Nanobody substitutions against ribosomal protein YlxQ

The nanobody in these problems covers a mostly helical surface of ribosomal protein YlxQ from Eubacteriales. Helical stretches near the two ends of the target chain, together with loop residues, present a mix of nonpolar, polar and charged side chains. All structures and binding effects here are model predictions, so experiments might show something different.

Target sequence, possibly a single domain: MVDSKISNLLGLAMRAGNIVSGEETCKKELKKSLYLVIVAEDASNNTKKVFSDKCSYYNVPLKFMGTKDALGHCIGKTSRATIGIKDKKLATVLLNCMNHIDICP

Starting nanobody: EVQLVESGGGLVQTGGSLRLSCTASGSTSILIITGWYRQVPGTQYELVAGILSNGSAGYEDSVKGRFTISRDNAKNTLYLQMNSLKPEDTGMYYCAGVDEDLVEFSWGQGTQVTVSS

Numbering runs sequentially along each chain, without an antibody scheme. Residues belong to the binder unless marked as the target's. Each mutant is built from, and compared with, the best design so far.

1. Problem: Hypothetically, would isoleucine in place of Ala57 and serine in place of Leu102 make binding worse or better? Solution: Better, by prediction, and both carry forward. The starting design has no reliable placement on the target. In the mutant, Ile57 of CDR2 grazes target Arg15 and Ala16, while Ser102 of CDR3 makes no lasting contact. Such sparse contacts leave the gain unexplained.

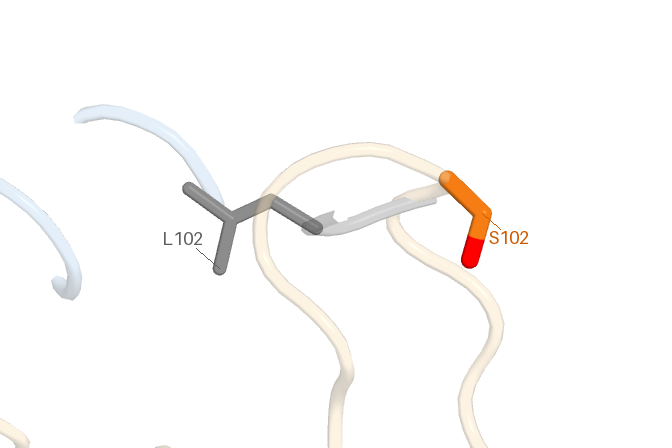
Serine in place of Leu102, with the old binder overlaid on the new pose and no target residue near enough to draw; close-ups show old side chains gray, new ones orange and target residues blue. In every panel, a dashed line is a polar contact in that particular model; the text counts only contacts that most of the models share.

2. Problem: Weaker or stronger: the binder with valine in place of Leu52 and glutamine in place of Val103? Solution: Predicted weaker, so neither is kept. Leu52 of CDR2 rests against target Leu12, Ala16, Asn18 and Leu90, and Val103 of CDR3 against target Asn96. The mutant cannot be placed reliably. Valine may be too short for that largely nonpolar patch, though glutamine could also be responsible.

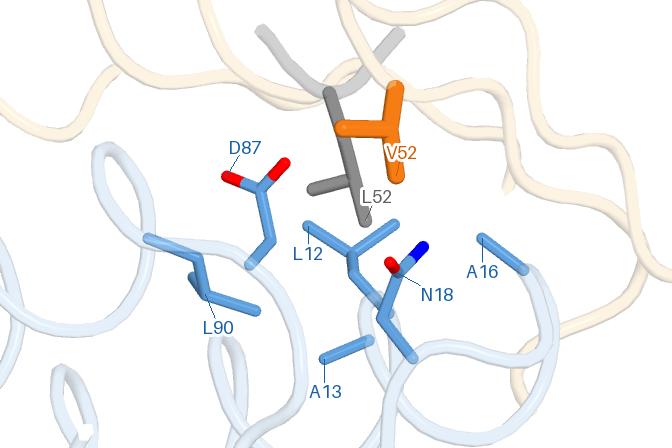
Valine in place of Leu52, near target Leu12, Ala16, Asn18 and Leu90.

3. Problem: What happens to affinity when valine is introduced in place of Ile32? Solution: Predicted affinity rises, and Val32 stays. Both versions of this CDR1 residue lean on target Lys89, so the contacts do not explain the gain. With one carbon fewer, valine may simply fit more comfortably.

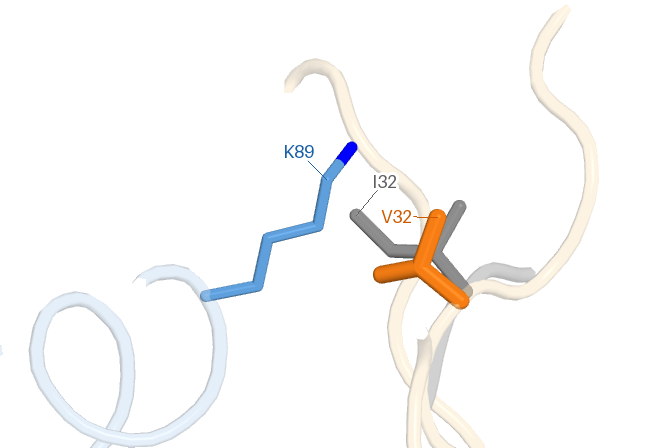
Valine in place of Ile32, beside target Lys89.

4. Problem: Would valine in place of Ile33, isoleucine in place of Val98 and threonine in place of Val103 hurt binding? Solution: No, they are predicted to help, and all are kept. In CDR1, residue 33 trades target Leu90 for Leu9. In CDR3, the longer Ile98 presses on target Val93, which valine only brushes. Thr103, similar in shape to valine but polar, keeps target Asn96 and adds packing with His100 and a backbone hydrogen bond to Lys5. Val32 also reaches target Val93, while Ser53 loses its hydrogen bond to target Asp87 and its contact with Lys89. Firmer CDR3 contacts may outweigh those losses.

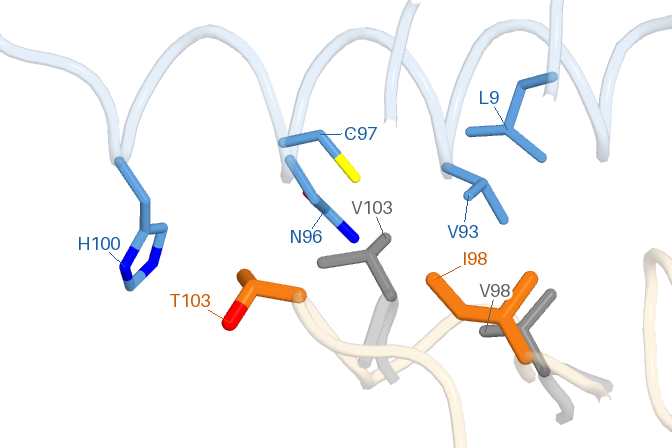
Threonine in place of Val103 and isoleucine in place of Val98, near target Val93, Asn96 and His100, with the old binder overlaid on the new pose.

5. Problem: Would phenylalanine in place of Leu52 and alanine in place of Asp99 make binding worse or better? Solution: Neither, by prediction, so the pair is set aside. Leu52 here touches target Leu12 and Asn18, whereas the ring spans Leu12, Ala13, Ala16 and Leu90. Residue 99 of CDR3 skims target Val93 either way. Val33 loses target Leu9, perhaps offsetting the broader nonpolar coverage.

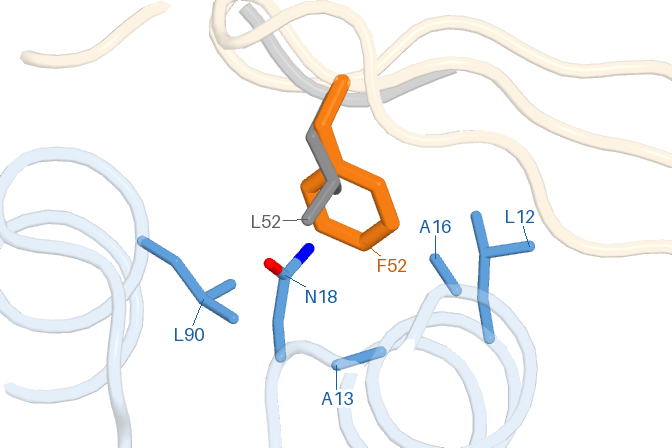
Phenylalanine in place of Leu52, near target Leu12, Ala13, Ala16 and Leu90.

6. Problem: Weaker or stronger: the binder with isoleucine in place of Thr28, phenylalanine in place of Leu52 and alanine in place of Asp99? Solution: Predicted stronger, and all three carry forward. Phe52 and Ala99 make the same contacts as in mutant 5, so Ile28 is what tips the result. Neither residue at this CDR1 position touches the target steadily, which suggests an indirect effect, perhaps on loop shape.

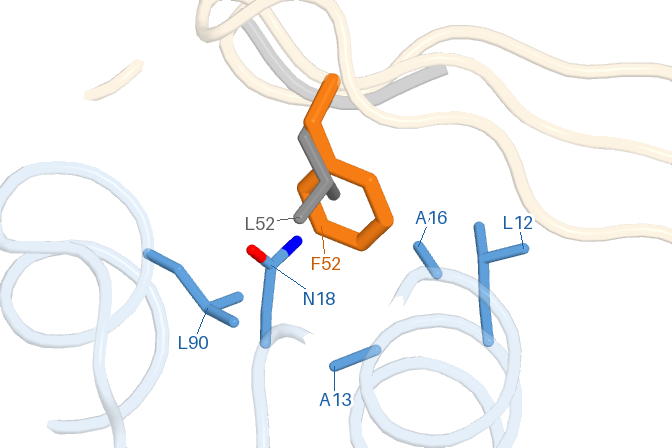
Phenylalanine in place of Leu52, with target Leu12, Ala13, Ala16, Asn18 and Leu90.

7. Problem: What happens to affinity with proline in place of Ser56, glutamine in place of Gly58 and aspartate in place of Glu100? Solution: Predicted affinity falls sharply, and none is kept. In CDR2, Ser56 touches target Ala16 and hydrogen-bonds to Asn18, while Gly58 skims target Leu12, Arg15 and Ala16. In CDR3, Glu100 lies against target Lys89 and Thr92, with a backbone hydrogen bond to Asn96. No dependable pose remains. The lost hydroxyl, added bulk or shorter acid could each contribute.

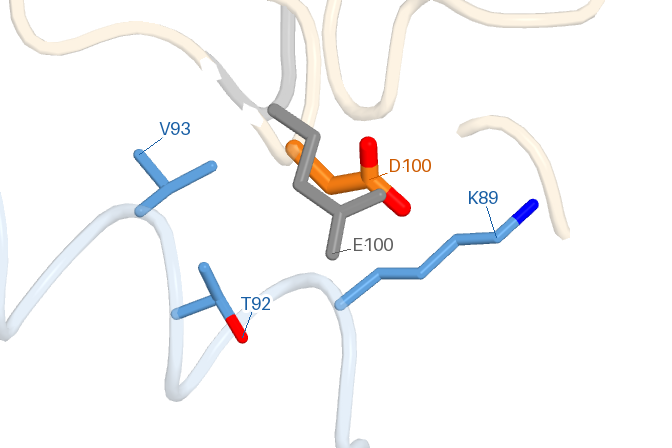
Aspartate in place of Glu100, near target Lys89, Thr92 and Val93.

8. Problem: Would glutamine in place of Phe52, leucine in place of Ser56 and glycine in place of Tyr59 hurt binding? Solution: Yes, they are predicted to hurt badly and are dropped. The mutant has no reliable placement. Polar glutamine seems ill suited to the nonpolar patch under Phe52, leucine lacks the hydroxyl of Ser56, and glycine may loosen the CDR2 backbone where Tyr59 hydrogen-bonds to target Arg15.

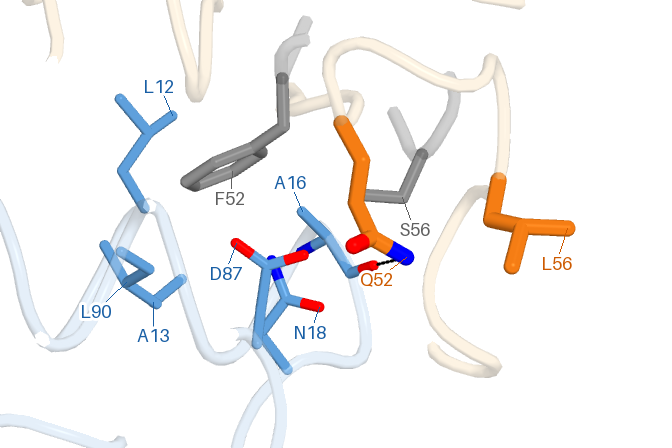
Glutamine in place of Phe52 and leucine in place of Ser56, near target Leu12, Ala16, Asn18 and Leu90.

9. Problem: Would valine in place of Ser56, leucine in place of Ile98 and methionine in place of Phe105 make binding worse or better? Solution: Far worse, by prediction, so all are discarded. Ser56 bonds to target Asn18, Ile98 meets target Val93, and Phe105 of CDR3 covers target Lys5 and Leu9. The mutant's pose is uncertain. Positions 98 and 105 stay nonpolar, so shape may matter there, unless losing serine alone accounts for the fall.

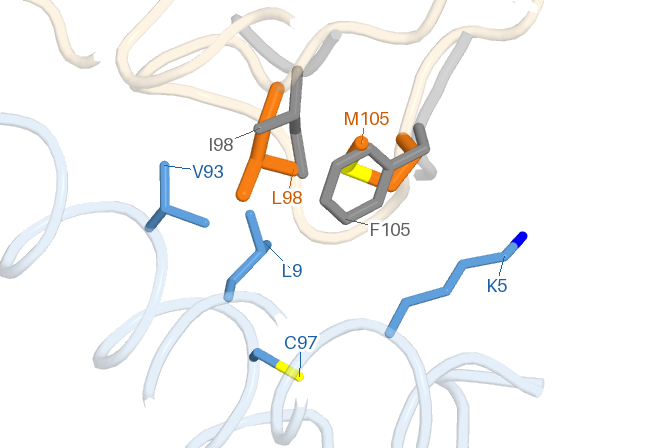
Leucine in place of Ile98 and methionine in place of Phe105, near target Lys5, Leu9 and Val93.

10. Problem: Weaker or stronger: the binder with glutamate in place of Gly50, leucine in place of Tyr59 and glycine in place of Thr103? Solution: Predicted much weaker, and none is retained. No trustworthy pose emerges. Gly50 of CDR2 just reaches target Leu12, probably a poor neighbor for a charge. The mutant also alters the residue bonded to target Arg15 and removes the side chain lying against target Asn96 and His100.

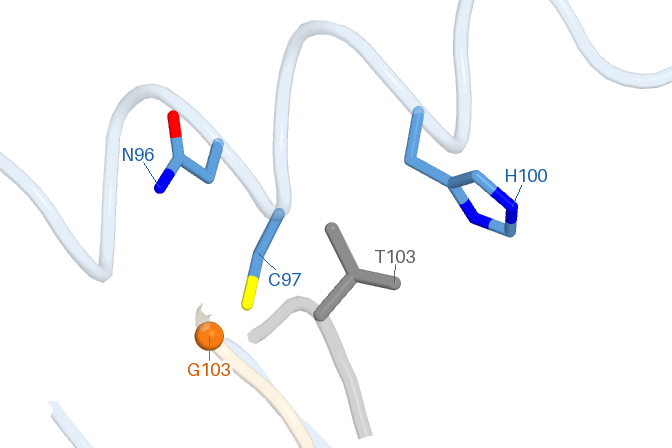
Glycine in place of Thr103, near target Asn96, Cys97 and His100, with the mutant overlaid on the earlier pose.

11. Problem: What happens to affinity with methionine in place of Thr34? Solution: Predicted affinity holds steady, and Thr34 remains. Neither side chain at this CDR1 position makes lasting contact with the target, which fits the lack of effect.

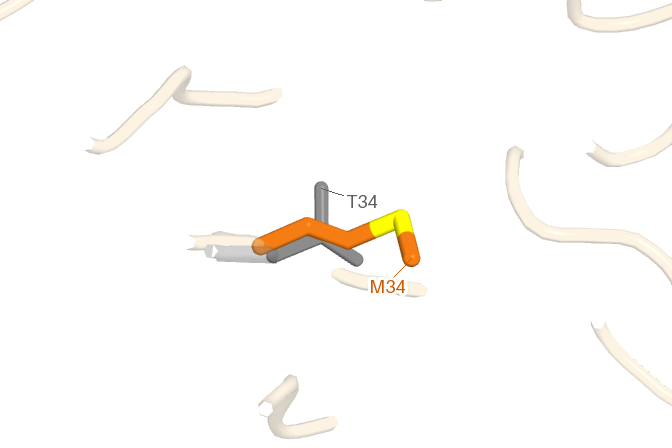
Methionine in place of Thr34, with no target residue near enough to draw.

12. Problem: Would glutamine in place of Gly58 and leucine in place of Glu104 hurt binding? Solution: Yes, a large loss is predicted, and both are dropped. The mutant cannot be positioned with confidence. Glutamine may crowd target Leu12, Arg15 and Ala16, and uncharged leucine cannot replace the salt bridge from Glu104 of CDR3 to target Lys5.

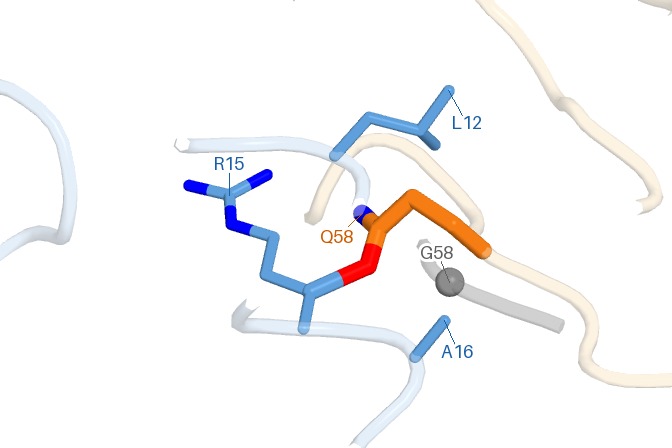
Glutamine in place of Gly58, near target Leu12, Arg15 and Ala16.

13. Problem: Would valine in place of Ile98 make binding worse or better? Solution: Worse, by prediction, so Ile98 stays. Valine still meets target Val93, and Phe52 gains target Leu9. However, framework Tyr37 loses its hydrogen bond to target Asn8, and Thr103 its backbone bond to target Lys5. This single reversal supports isoleucine's part in mutant 4: its extra carbon may seat the binder so that those bonds can form.

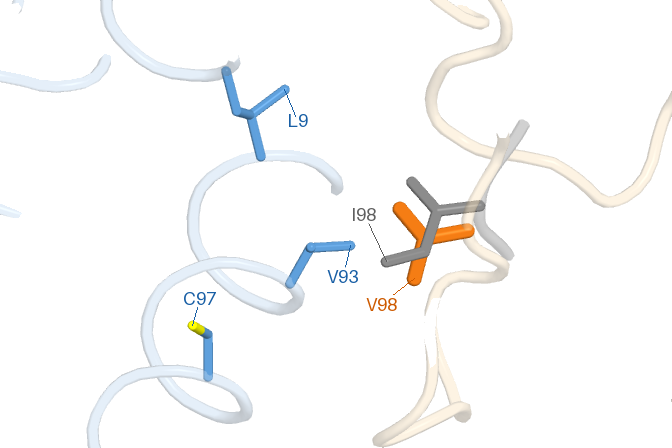
Valine in place of Ile98, near target Leu9, Val93 and Cys97.

14. Problem: Weaker or stronger: the binder with glycine in place of Ala99 and asparagine in place of Asp101? Solution: Neither, by prediction, and the pair is not adopted. Before and after, these CDR3 positions only brush target Val93 and Asn96, respectively. Such marginal contacts seem to need neither the methyl group nor the charge.

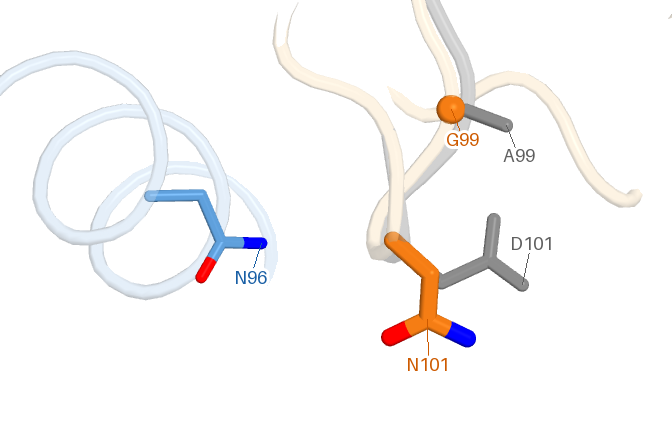
Glycine in place of Ala99 and asparagine in place of Asp101, with target Asn96.

15. Problem: What happens to affinity with methionine in place of Val32 and phenylalanine in place of Tyr59? Solution: Predicted affinity falls, and neither is kept. Met32 adds target Leu90 to valine's partners, Lys89 and Val93. But Phe59 only grazes target Arg15, without tyrosine's backbone hydrogen bond. In the framework, Asp61 loses its salt bridge to that arginine, and Tyr37 its bond to target Asn8. The added packing apparently cannot repay these polar losses.

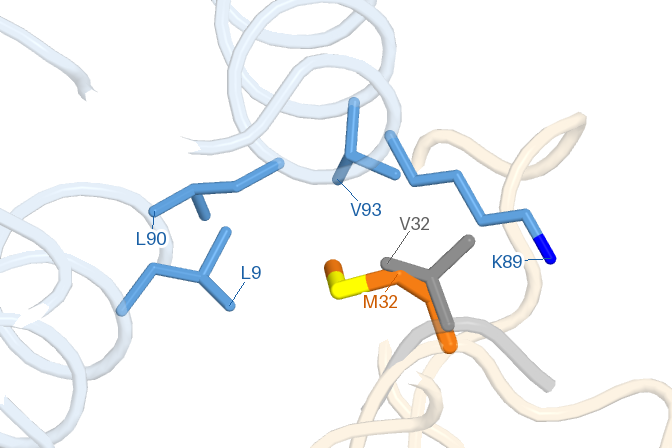
Methionine in place of Val32, near target Lys89, Leu90 and Val93.

16. Problem: Would asparagine in place of Gly50, tyrosine in place of Phe52 and valine in place of Ile57 hurt binding? Solution: Yes, severely, by prediction, so all are discarded. No reliable pose survives. Asparagine and tyrosine may both push polar groups into the nonpolar patch around target Leu12. Ile57 makes only glancing contact with target Arg15 and Ala16, though its shortening could matter too.

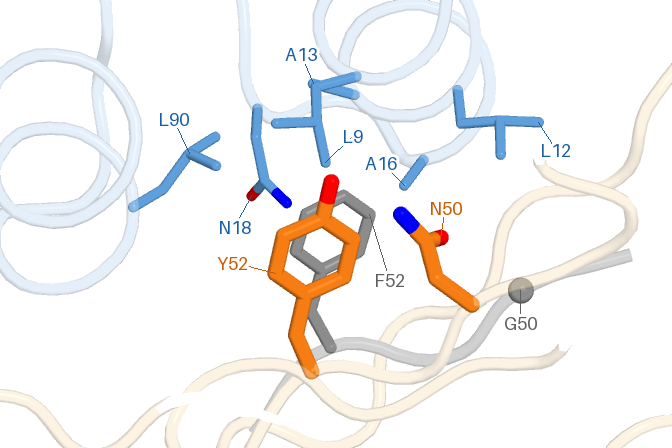
Tyrosine in place of Phe52 and asparagine in place of Gly50, near target Leu12, Ala13, Ala16 and Leu90.

17. Problem: Would leucine in place of Ser56, phenylalanine in place of Gly58 and tryptophan in place of Phe105 make binding worse or better? Solution: Far worse, by prediction, and none is kept. Leu56 touches target Ala16 and Asn18 without serine's hydrogen bond. Phe58 presses on target Leu12, Arg15 and Ala16, which glycine only skims, and Trp105 keeps target Leu9 but trades Lys5 for Leu12. Val32 gains target Leu90 and Thr103 gains target Cys97, yet Tyr37 parts from target Asn8 and Asp61 loses its salt bridge to target Arg15. The bulk seems to shift the binder off its polar anchors.

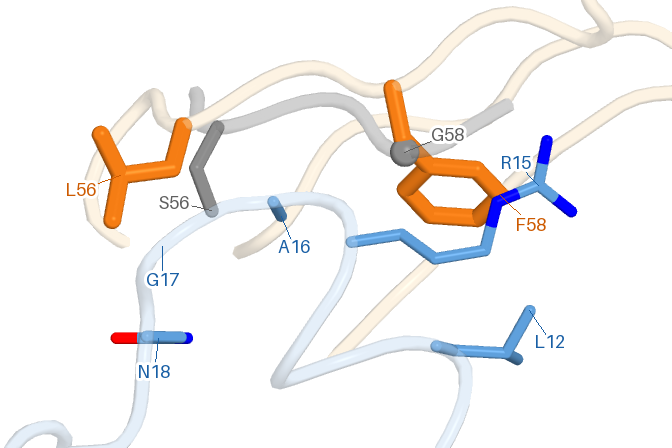
Leucine in place of Ser56 and phenylalanine in place of Gly58, near target Leu12, Arg15, Ala16 and Asn18.

The best design overall is mutant 6, carrying Ile28, Val32, Val33, Phe52, Ile57, Ile98, Ala99, Ser102 and Thr103. It is predicted to bind far better than the starting nanobody, with moderate confidence in the modelled interface.

Final sequence: EVQLVESGGGLVQTGGSLRLSCTASGSISILVVTGWYRQVPGTQYELVAGIFSNGSIGYEDSVKGRFTISRDNAKNTLYLQMNSLKPEDTGMYYCAGIAEDSTEFSWGQGTQVTVSS

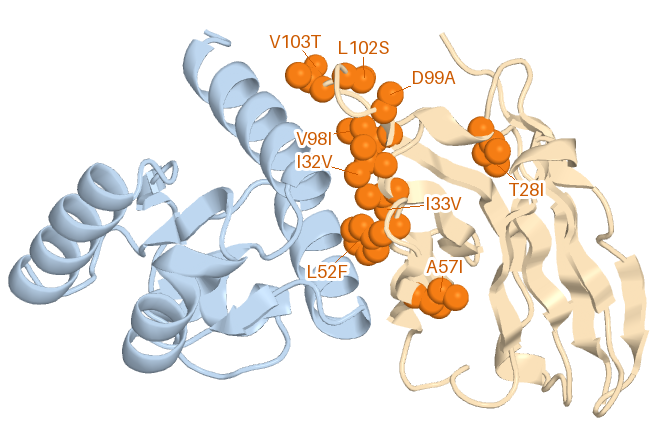
The final complex, with the target pale blue, the binder pale orange and side chains that differ from the start as orange spheres.

For this target, the predictions favor well-fitted nonpolar side chains at the center of the interface. Phe52 covers target Leu12, Ala13, Ala16 and Leu90, although leucine does about as well in mutant 5's comparison. Framework Leu47 also meets target Leu12, and Phe105 covers target Lys5 and Leu9. Valine is preferred to isoleucine at 32, beside target Lys89, and isoleucine to valine at 98, against target Val93.

Around this core, the predictions favor polar partners. Acidic Asp61 and Glu104 pair with target Arg15 and Lys5. Tyr37 hydrogen-bonds to target Asn8, Ser56 to target Asn18, and Asn54 to target Asn18 and Asp87. Tyr59, Glu100 and Thr103 make backbone bonds to target Arg15, Asn96 and Lys5, respectively.

The predictions argue against replacing Gly50, Ser56, Gly58 or Tyr59, and against short or polar side chains at 52, though these substitutions appear only alongside others. Above all, they disfavor extra packing that comes at the cost of hydrogen bonds and salt bridges.